Researcher: A proline flanked by another proline and a glutamate marks this site on a Burkholderia carrier domain-containing protein. The binder is a 93-residue minibinder.

The target is: MNDQPLILAPAGAPEQLRAQLIDELRAAVAATLHVAPDAPDVLDADLPLADAGLTSVELIDLIVSCQARHAIEFPPERLVGLTLGSLADGILAARDAGKGAR

The starting binder is: RIDFSEYDERFERRARGVTFILVRLGDYVVVEIGDRTWRFRNAGAREFRSLRRIISYLANYRERNPDVSDETLRRAFSELVEPFPENAEPIPQ

The predicted pose of the binder on its target:
């Protein structure tokens, strides 16, 4: 049975997924910092999260939440200079590694 | 070297041959991971709890990943505490 759900990968699905992850992560960080998530220059995807004001405990809480939500594990060396973009990239890379090729 | 026979709070974790020690005496907190030590001044009970959370994260990672090197854990700790104000100094010999 070819039971692929009707959920199709949209055109540009990897870029859309990355953008969606970044938006979700931005909202979580903005809530932690008590700032508006729709202020894009405040939480730029390439801004180191420590420079945005996230404490190390808040960063660890975010990482642990991401690991649980996506069933992944980050090596500690990925925590260096972490941004919303690199965190999203790490989530996608870890999901691909867990799935193998295809 | 600070004498840790007297302290206000202590947390110790051992994870696959790596020992993590966290001690607070007044407004000083000391962390030891393997053979490396960090000292934090103006660090009270709140900072102790924050450092304990960081240490627990790294120790849990070592438990699940026995091949991760001690140096990787120490480097990650160093990076995670870099945003702490200029209190992250080695203990004088």

Modeller: That proline is the target's Pro76, and two binder helices cover it and its surroundings. Every structure and effect on binding here is computed, with no experiment behind it. Each design mutates the incumbent, the best binder so far.

Researcher: Binder Thr37, on a strand, makes no lasting target contact. Should I worry about Thr37→Val?

Modeller: No, predicted binding is about the same, and the incumbent stays. Valine makes no lasting contact either, which probably explains it.

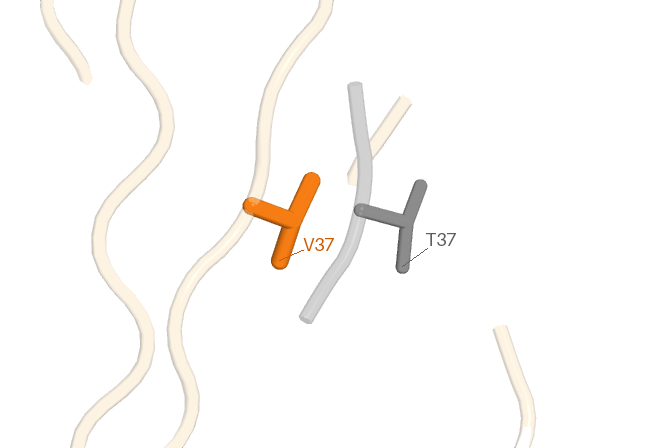
Thr37→Val, with the old side chain gray and the new orange; target residues, blue in close-ups, are too distant to appear. These views use one predicted model apiece and draw its polar contacts as dashes; the text goes by what most predictions agree on, which may be fewer bonds.

Researcher: Arg53, on the binder's first helix, touches target Val57 and forms a salt bridge with Asp61. Leu80, on the second, touches target Leu79 and hydrogen-bonds through its backbone to Ser56. Will Arg53→Gln with Leu80→Trp engage the target more strongly?

Modeller: No, less strongly, by prediction. Gln53 trades its contacts for target Ile60, while Trp80 reaches target Leu59, Ile60, Ile63, Leu79 and Leu82. The wider packing may not repay the lost salt bridge and hydrogen bond.

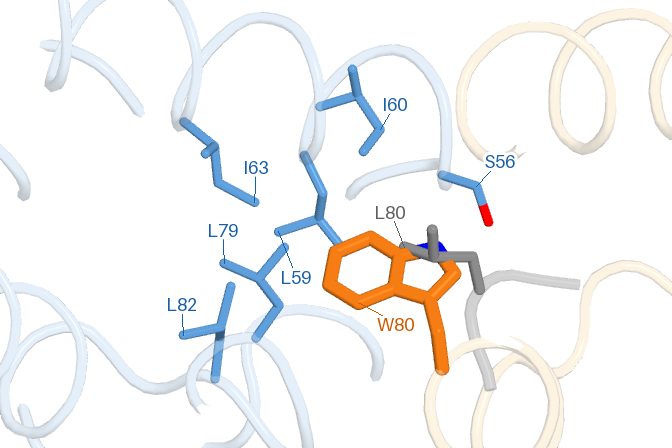
Leu80→Trp among target Ser56, Leu59, Ile60, Ile63, Leu79 and Leu82.

Researcher: First-helix Ile54 lies against target Ser56 and Ile60. How would you classify Ile54→Arg with Leu80→Gln: enhancing, neutral or detrimental?

Modeller: Severely detrimental in the prediction, which finds no reliable placement for the binder. Putting two polar side chains against a largely hydrophobic surface is the likely cause, though their shares are unknown.

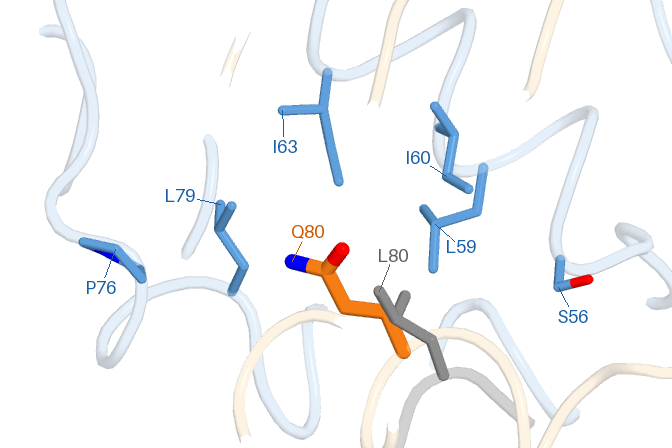
Leu80→Gln with target Ser56, Ile60, Leu79 and neighbours.

Researcher: Second-helix Thr72 only grazes target Glu77. Could Thr72→Ser damage binding?

Modeller: Yes, binding is predicted to worsen. Serine gains a hydrogen bond to Glu77, so the contacts don't explain the decline.

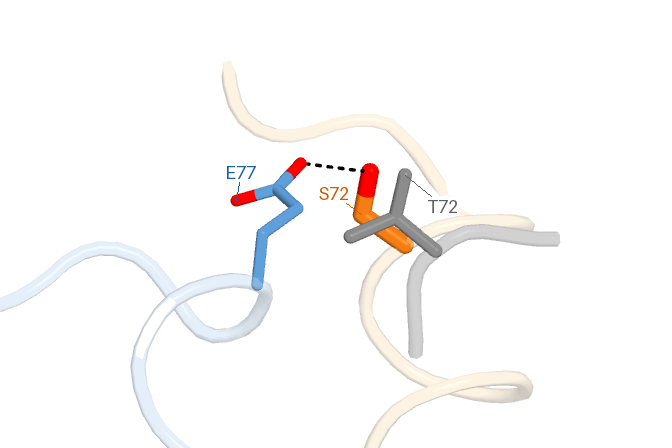
Thr72→Ser beside target Glu77.

Researcher: First-helix Tyr57 rests on target Ile60, Ile63 and Leu79. Will Tyr57→Met, with Leu80→Tyr beside target Ser56, give a stronger hold?

Modeller: No, a weaker one is expected. The binder shifts, with Met57 meeting target Gln67 and Leu79, and Tyr80 hydrogen-bonding to the target backbone at Ser56 and Ile60. Binder Arg53 leaves target Val57. Removing one ring and adding another may unsettle the fit.

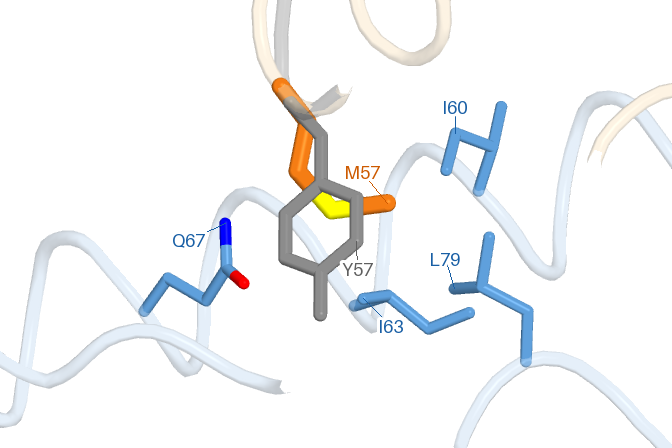
Tyr57→Met near target Ile60, Ile63, Gln67 and Leu79, with the old binder overlaid on the new pose.

Researcher: How do you class Arg53→Lys, at the salt bridge to target Asp61, with Asp70→Glu, at a second-helix position lacking lasting contact?

Modeller: Enhancing, as modelled, and this becomes the incumbent. Lys53 keeps the salt bridge but leaves target Val57, Glu70 stays off the interface, and binder Tyr61 gains target Phe74. Lysine may let the helix settle better while preserving the charge pair, but neither mutation is isolated.

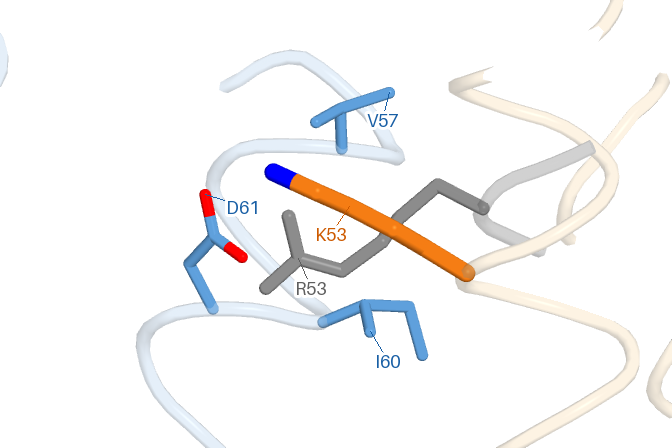
Arg53→Lys with target Val57, Ile60 and Asp61.

Researcher: On the second helix, Ala76 touches target Pro76, while Ser78 has no regular partner. Is Ala76→Asn with Ser78→Glu cause for concern?

Modeller: Yes, predicted binding weakens. Asn76 still meets the proline, but binder Tyr61 loses target Phe74 and binder Thr72 loses target Glu77. A larger, polar group may sit poorly against the proline ring, though Glu78 could contribute.

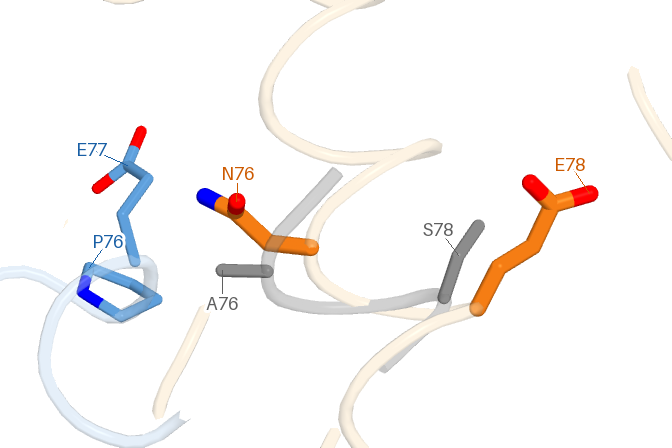
Ala76→Asn and Ser78→Glu near target Pro76 and Glu77.

Researcher: The incumbent's Tyr57 touches target Ile60, Ile63, Pro76 and Leu79, and hydrogen-bonds to the backbone of Phe74. Will Tyr57→Leu bind more tightly?

Modeller: No, far less tightly, by prediction. Leucine retains only Ile63. It is hydrophobic, but apparently too short to span this patch, and its side chain cannot make the hydrogen bond.

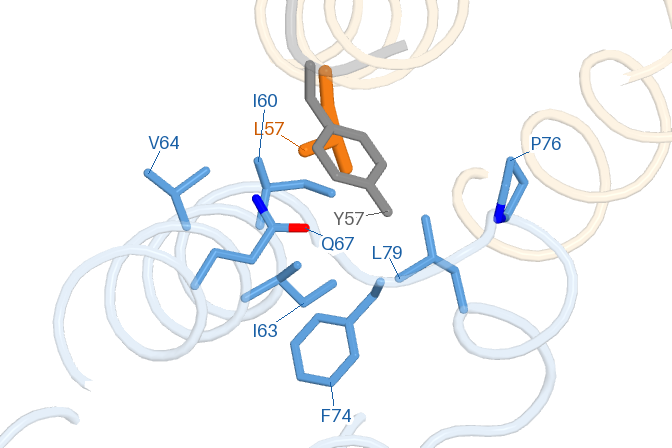
Tyr57→Leu facing target Ile60, Ile63, Phe74, Pro76 and Leu79.

Researcher: Tyr57→Phe keeps a ring at that position. How does it rate alongside Pro85→Ala, at a loop position without lasting contact?

Modeller: Detrimental to computed affinity. Phe57 keeps all four packing partners but lacks the bond to target Phe74. That suggests the hydroxyl matters, although removing the proline might also loosen the binder's loop.

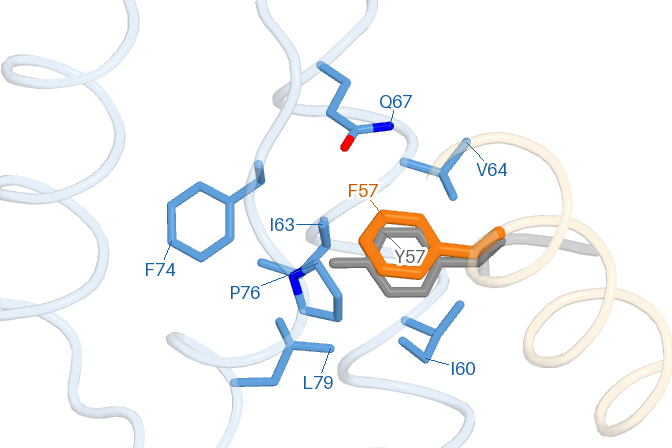
Tyr57→Phe facing target Ile60, Ile63, Phe74, Pro76 and Leu79.

Researcher: Binder Glu32, on a strand, is off the interface, and first-helix Ser50 just brushes target Val57. Might Glu32→Gln with Ser50→Asp spoil binding?

Modeller: No, binding is predicted to improve, and both mutations join the incumbent. Asp50 now rests against Val57, while Gln32 has no regular partner. The fuller contact may help, but aspartate is no obvious match for valine, and the credit can't be divided.

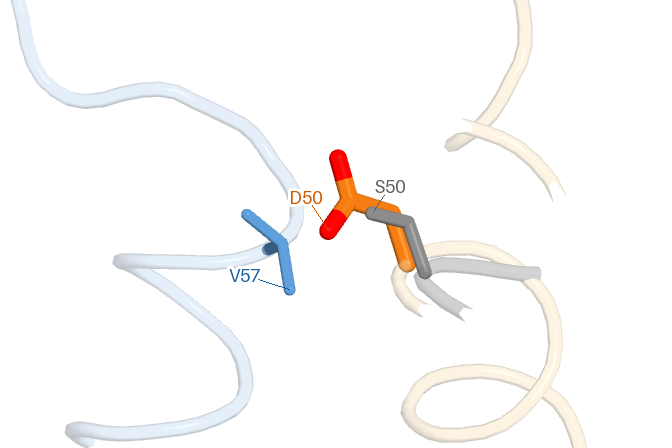
Ser50→Asp beside target Val57.

Researcher: First-helix Tyr61 lies along target Glu73, Phe74, Pro75 and Pro76, and binder Leu80 now touches target Ser56, Ile60 and Leu79. Will Tyr61→Met with Leu80→Thr strengthen the interaction?

Modeller: No, it is expected to be much weaker. No dependable pose emerges, so there are no new contacts to read. Reducing two separate packing surfaces at once plausibly leaves too little to anchor the binder.

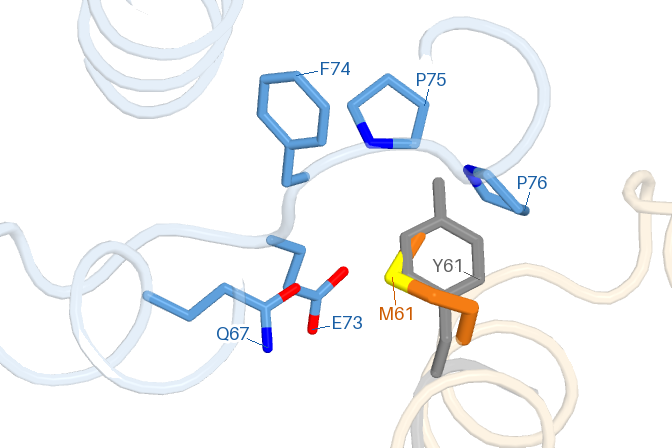
Tyr61→Met with target Glu73, Phe74, Pro75 and Pro76.

Researcher: Second-helix Glu79 leans on target Val80. Is Glu79→Ile, with Tyr61→Phe beside the target's prolines, enhancing, neutral or detrimental?

Modeller: Strongly detrimental, as computed. Ile79 touches target Leu79 and Val80, but Phe61 loses target Phe74. Binder Tyr57 and Leu58 both leave target Pro76, and Tyr57 also leaves Leu79. Either mutation might be disturbing the packing around the proline.

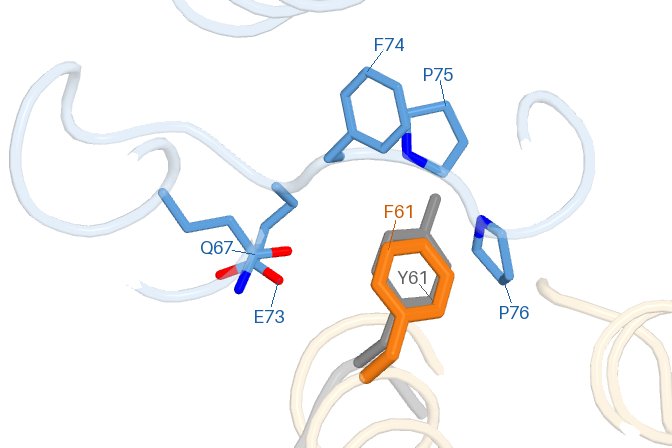
Tyr61→Phe along target Glu73, Phe74, Pro75 and Pro76.

Researcher: Binder Arg64, a turn beyond Tyr61, also touches target Glu73. Should Tyr61→Arg with Arg64→Lys worry me?

Modeller: Yes, predicted binding falls sharply. Both new residues form salt bridges with Glu73, yet binder Tyr57 loses its bond to target Phe74, and both it and Leu58 lose target Pro76. Charge pairing seems a poor substitute for the ring's packing.

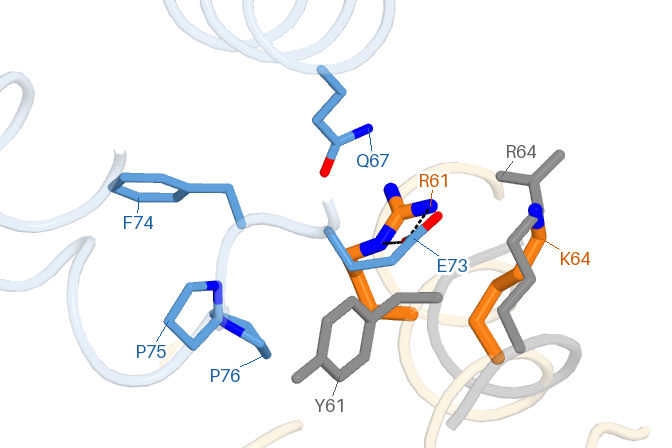
Tyr61→Arg and Arg64→Lys near target Glu73, Phe74, Pro75 and Pro76.

Researcher: Binder Tyr57 now counts target Gln67 among its partners too. Will Tyr57→His engage that patch more strongly?

Modeller: No, less strongly, in the model. Histidine touches only target Ile60, and binder Arg64 stops packing against target Glu73. The smaller, more polar ring probably cannot both cover the hydrophobic patch and reach the backbone of target Phe74.

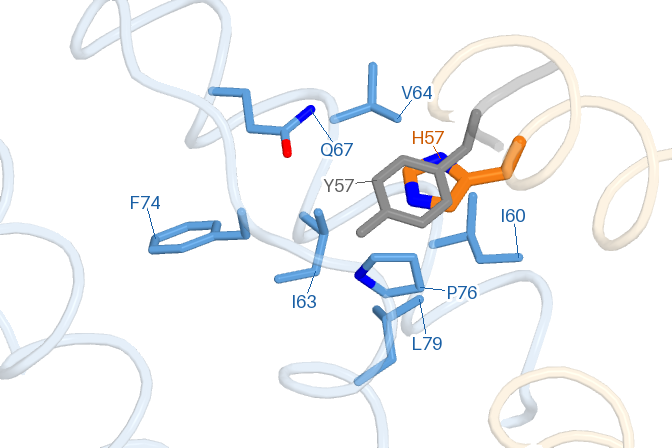
Tyr57→His facing target Ile60, Ile63, Gln67, Phe74 and Pro76.

Researcher: Second-helix Val81 makes no lasting target contact. What is your classification of Val81→Ser with Tyr57→Phe?

Modeller: Detrimental to predicted binding. Phe57 touches target Ile60, Ile63, Val64 and Leu79, but loses Gln67, Pro76 and the Phe74 bond. Ser81 stays off the interface. This again points to the hydroxyl, though again a second mutation clouds the inference.

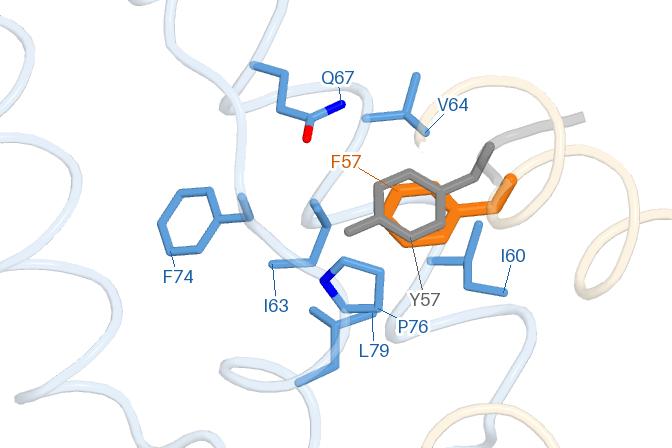
Tyr57→Phe among target Ile60, Ile63, Val64, Phe74 and Leu79.

Researcher: The incumbent's Lys53 touches target Val57 and pairs with Asp61, while its loop residue Pro83 skims target Ser56. Does Lys53→Arg with Pro83→Val put binding at risk?

Modeller: Yes, a large loss is predicted. Arg53 keeps both contacts, Val83 meets target Ala50, and binder Tyr61 loses target Phe74. That last contact arrived in the design that introduced lysine, hinting at a link, but the loop mutation may matter as well.

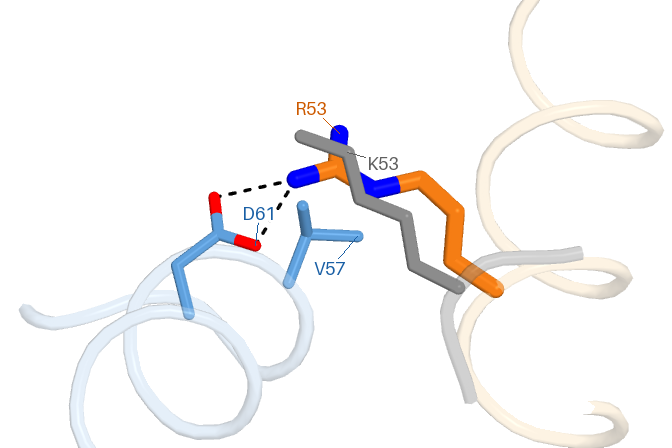
Lys53→Arg beside target Val57 and Asp61.

Researcher: Binder Tyr57 and Tyr61 both contact target Phe74 and Pro76. Will Tyr57→Phe with Tyr61→Gly tighten the interface?

Modeller: No, modelled binding is far weaker. Phe57 keeps only target Ile60, Ile63 and Leu79, and Gly61 scarcely reaches Pro76. Binder Leu58 and Ala76 leave that proline, and binder Asn65 loses its hydrogen bond to target Glu73. Glycine offers no side chain for packing and may also destabilize the helix.

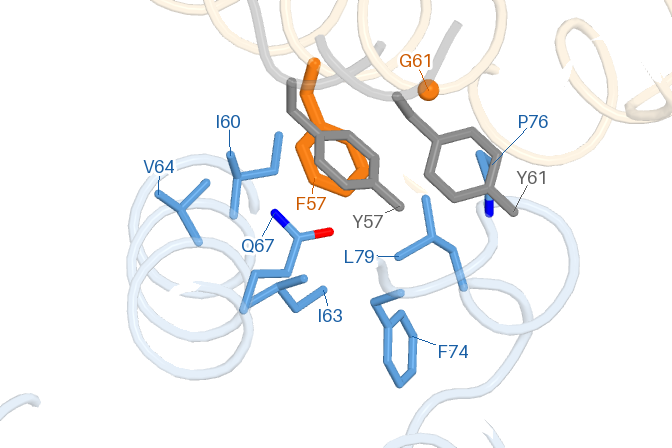
Tyr57→Phe and Tyr61→Gly with target Ile60, Ile63, Phe74, Pro76 and Leu79.

Researcher: Where does Ala76→His fall, given that the alanine sits against target Pro76: enhancing, neutral or detrimental?

Modeller: Detrimental, by prediction. Histidine touches target Pro76 and Glu77. Binder Tyr61 gains a hydrogen bond to Glu77 but loses target Glu73 and Phe74, while binder Thr72 loses Glu77. As with asparagine, extra bulk seems to displace neighbouring contacts.

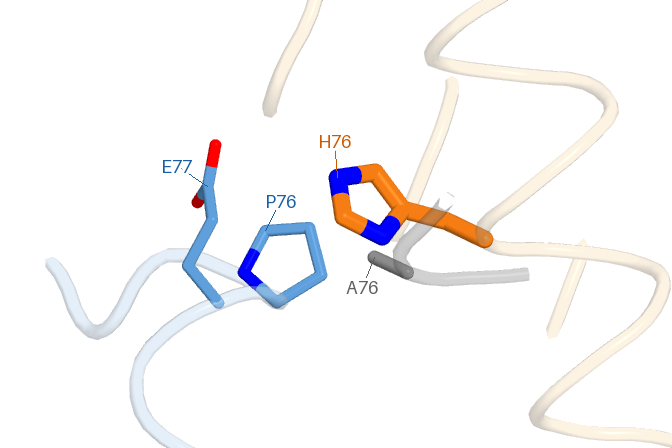
Ala76→His against target Pro76 and Glu77.

Researcher: Binder Glu79 rests on target Val80. Should I fear for binding with Glu79→Asn?

Modeller: No, it is expected to improve, and this becomes the incumbent. Asn79 hardly reaches Val80, so added contact isn't the explanation. Removing a negative charge beside a hydrophobic residue, on a site bearing several acidic groups, may be what helps.

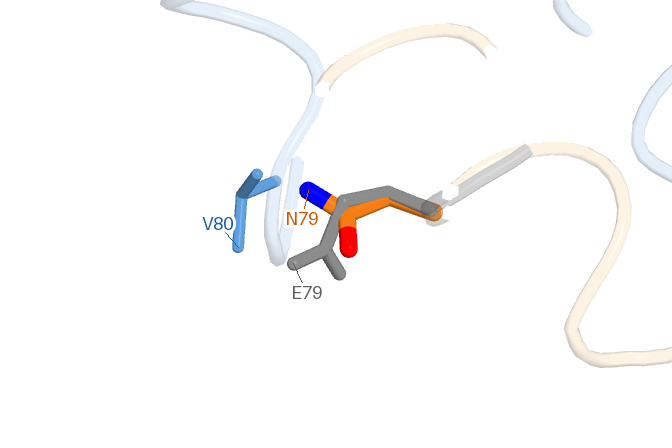
Glu79→Asn beside target Val80.

Researcher: Which design is best overall?

Modeller: That one, carrying Glu32→Gln, Ser50→Asp, Arg53→Lys, Asp70→Glu and Glu79→Asn. Its predicted binding is far better than the starting binder's, and its interface is modelled with confidence.

Its sequence is: RIDFSEYDERFERRARGVTFILVRLGDYVVVQIGDRTWRFRNAGAREFRDLRKIISYLANYRERNPDVSEETLRRAFSNLVEPFPENAEPIPQ

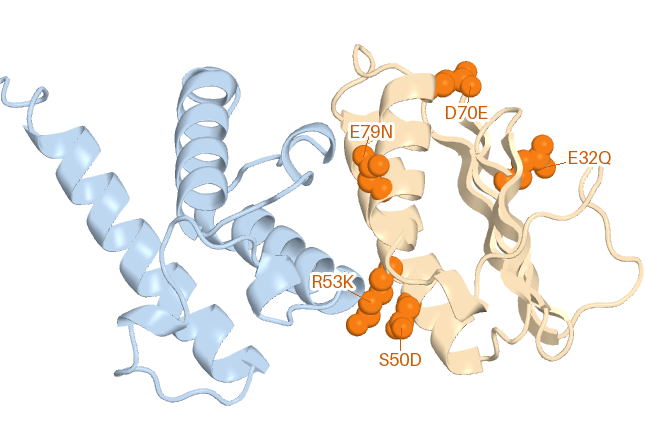
The whole final complex, with the target pale blue, the binder pale orange and side chains that differ from the start as orange spheres.

Researcher: So what does this target want from a binder?

Modeller: The predictions favor two tyrosines a helical turn apart. Binder Tyr57 spans target Ile60, Ile63, Gln67, Pro76 and Leu79 while hydrogen-bonding to the Phe74 backbone, and binder Tyr61 covers the target from Glu73 to Pro76. The binder's Leu58 and small Ala76 complete the packing around that proline. Its Leu80 supplies a medium-sized hydrophobic group against target Ile60 and Leu79, plus a backbone bond to Ser56.

Around this core, they favor Lys53 paired with target Asp61, Arg64 and Asn65 facing target Glu73, Thr72 against target Glu77, Asp50 against target Val57, and a neutral, polar Asn79. Lys53 and Asp50 each arrive with a companion mutation, so their individual value is less certain.

They disfavor replacing either tyrosine, enlarging Ala76, trimming Thr72 to serine, or making Leu80 polar or aromatic, although the evidence at binder positions 61 and 80 comes entirely from paired mutations. In these predictions, a new salt bridge or hydrogen bond does not make up for disturbed packing around the target's Phe74 and Pro76.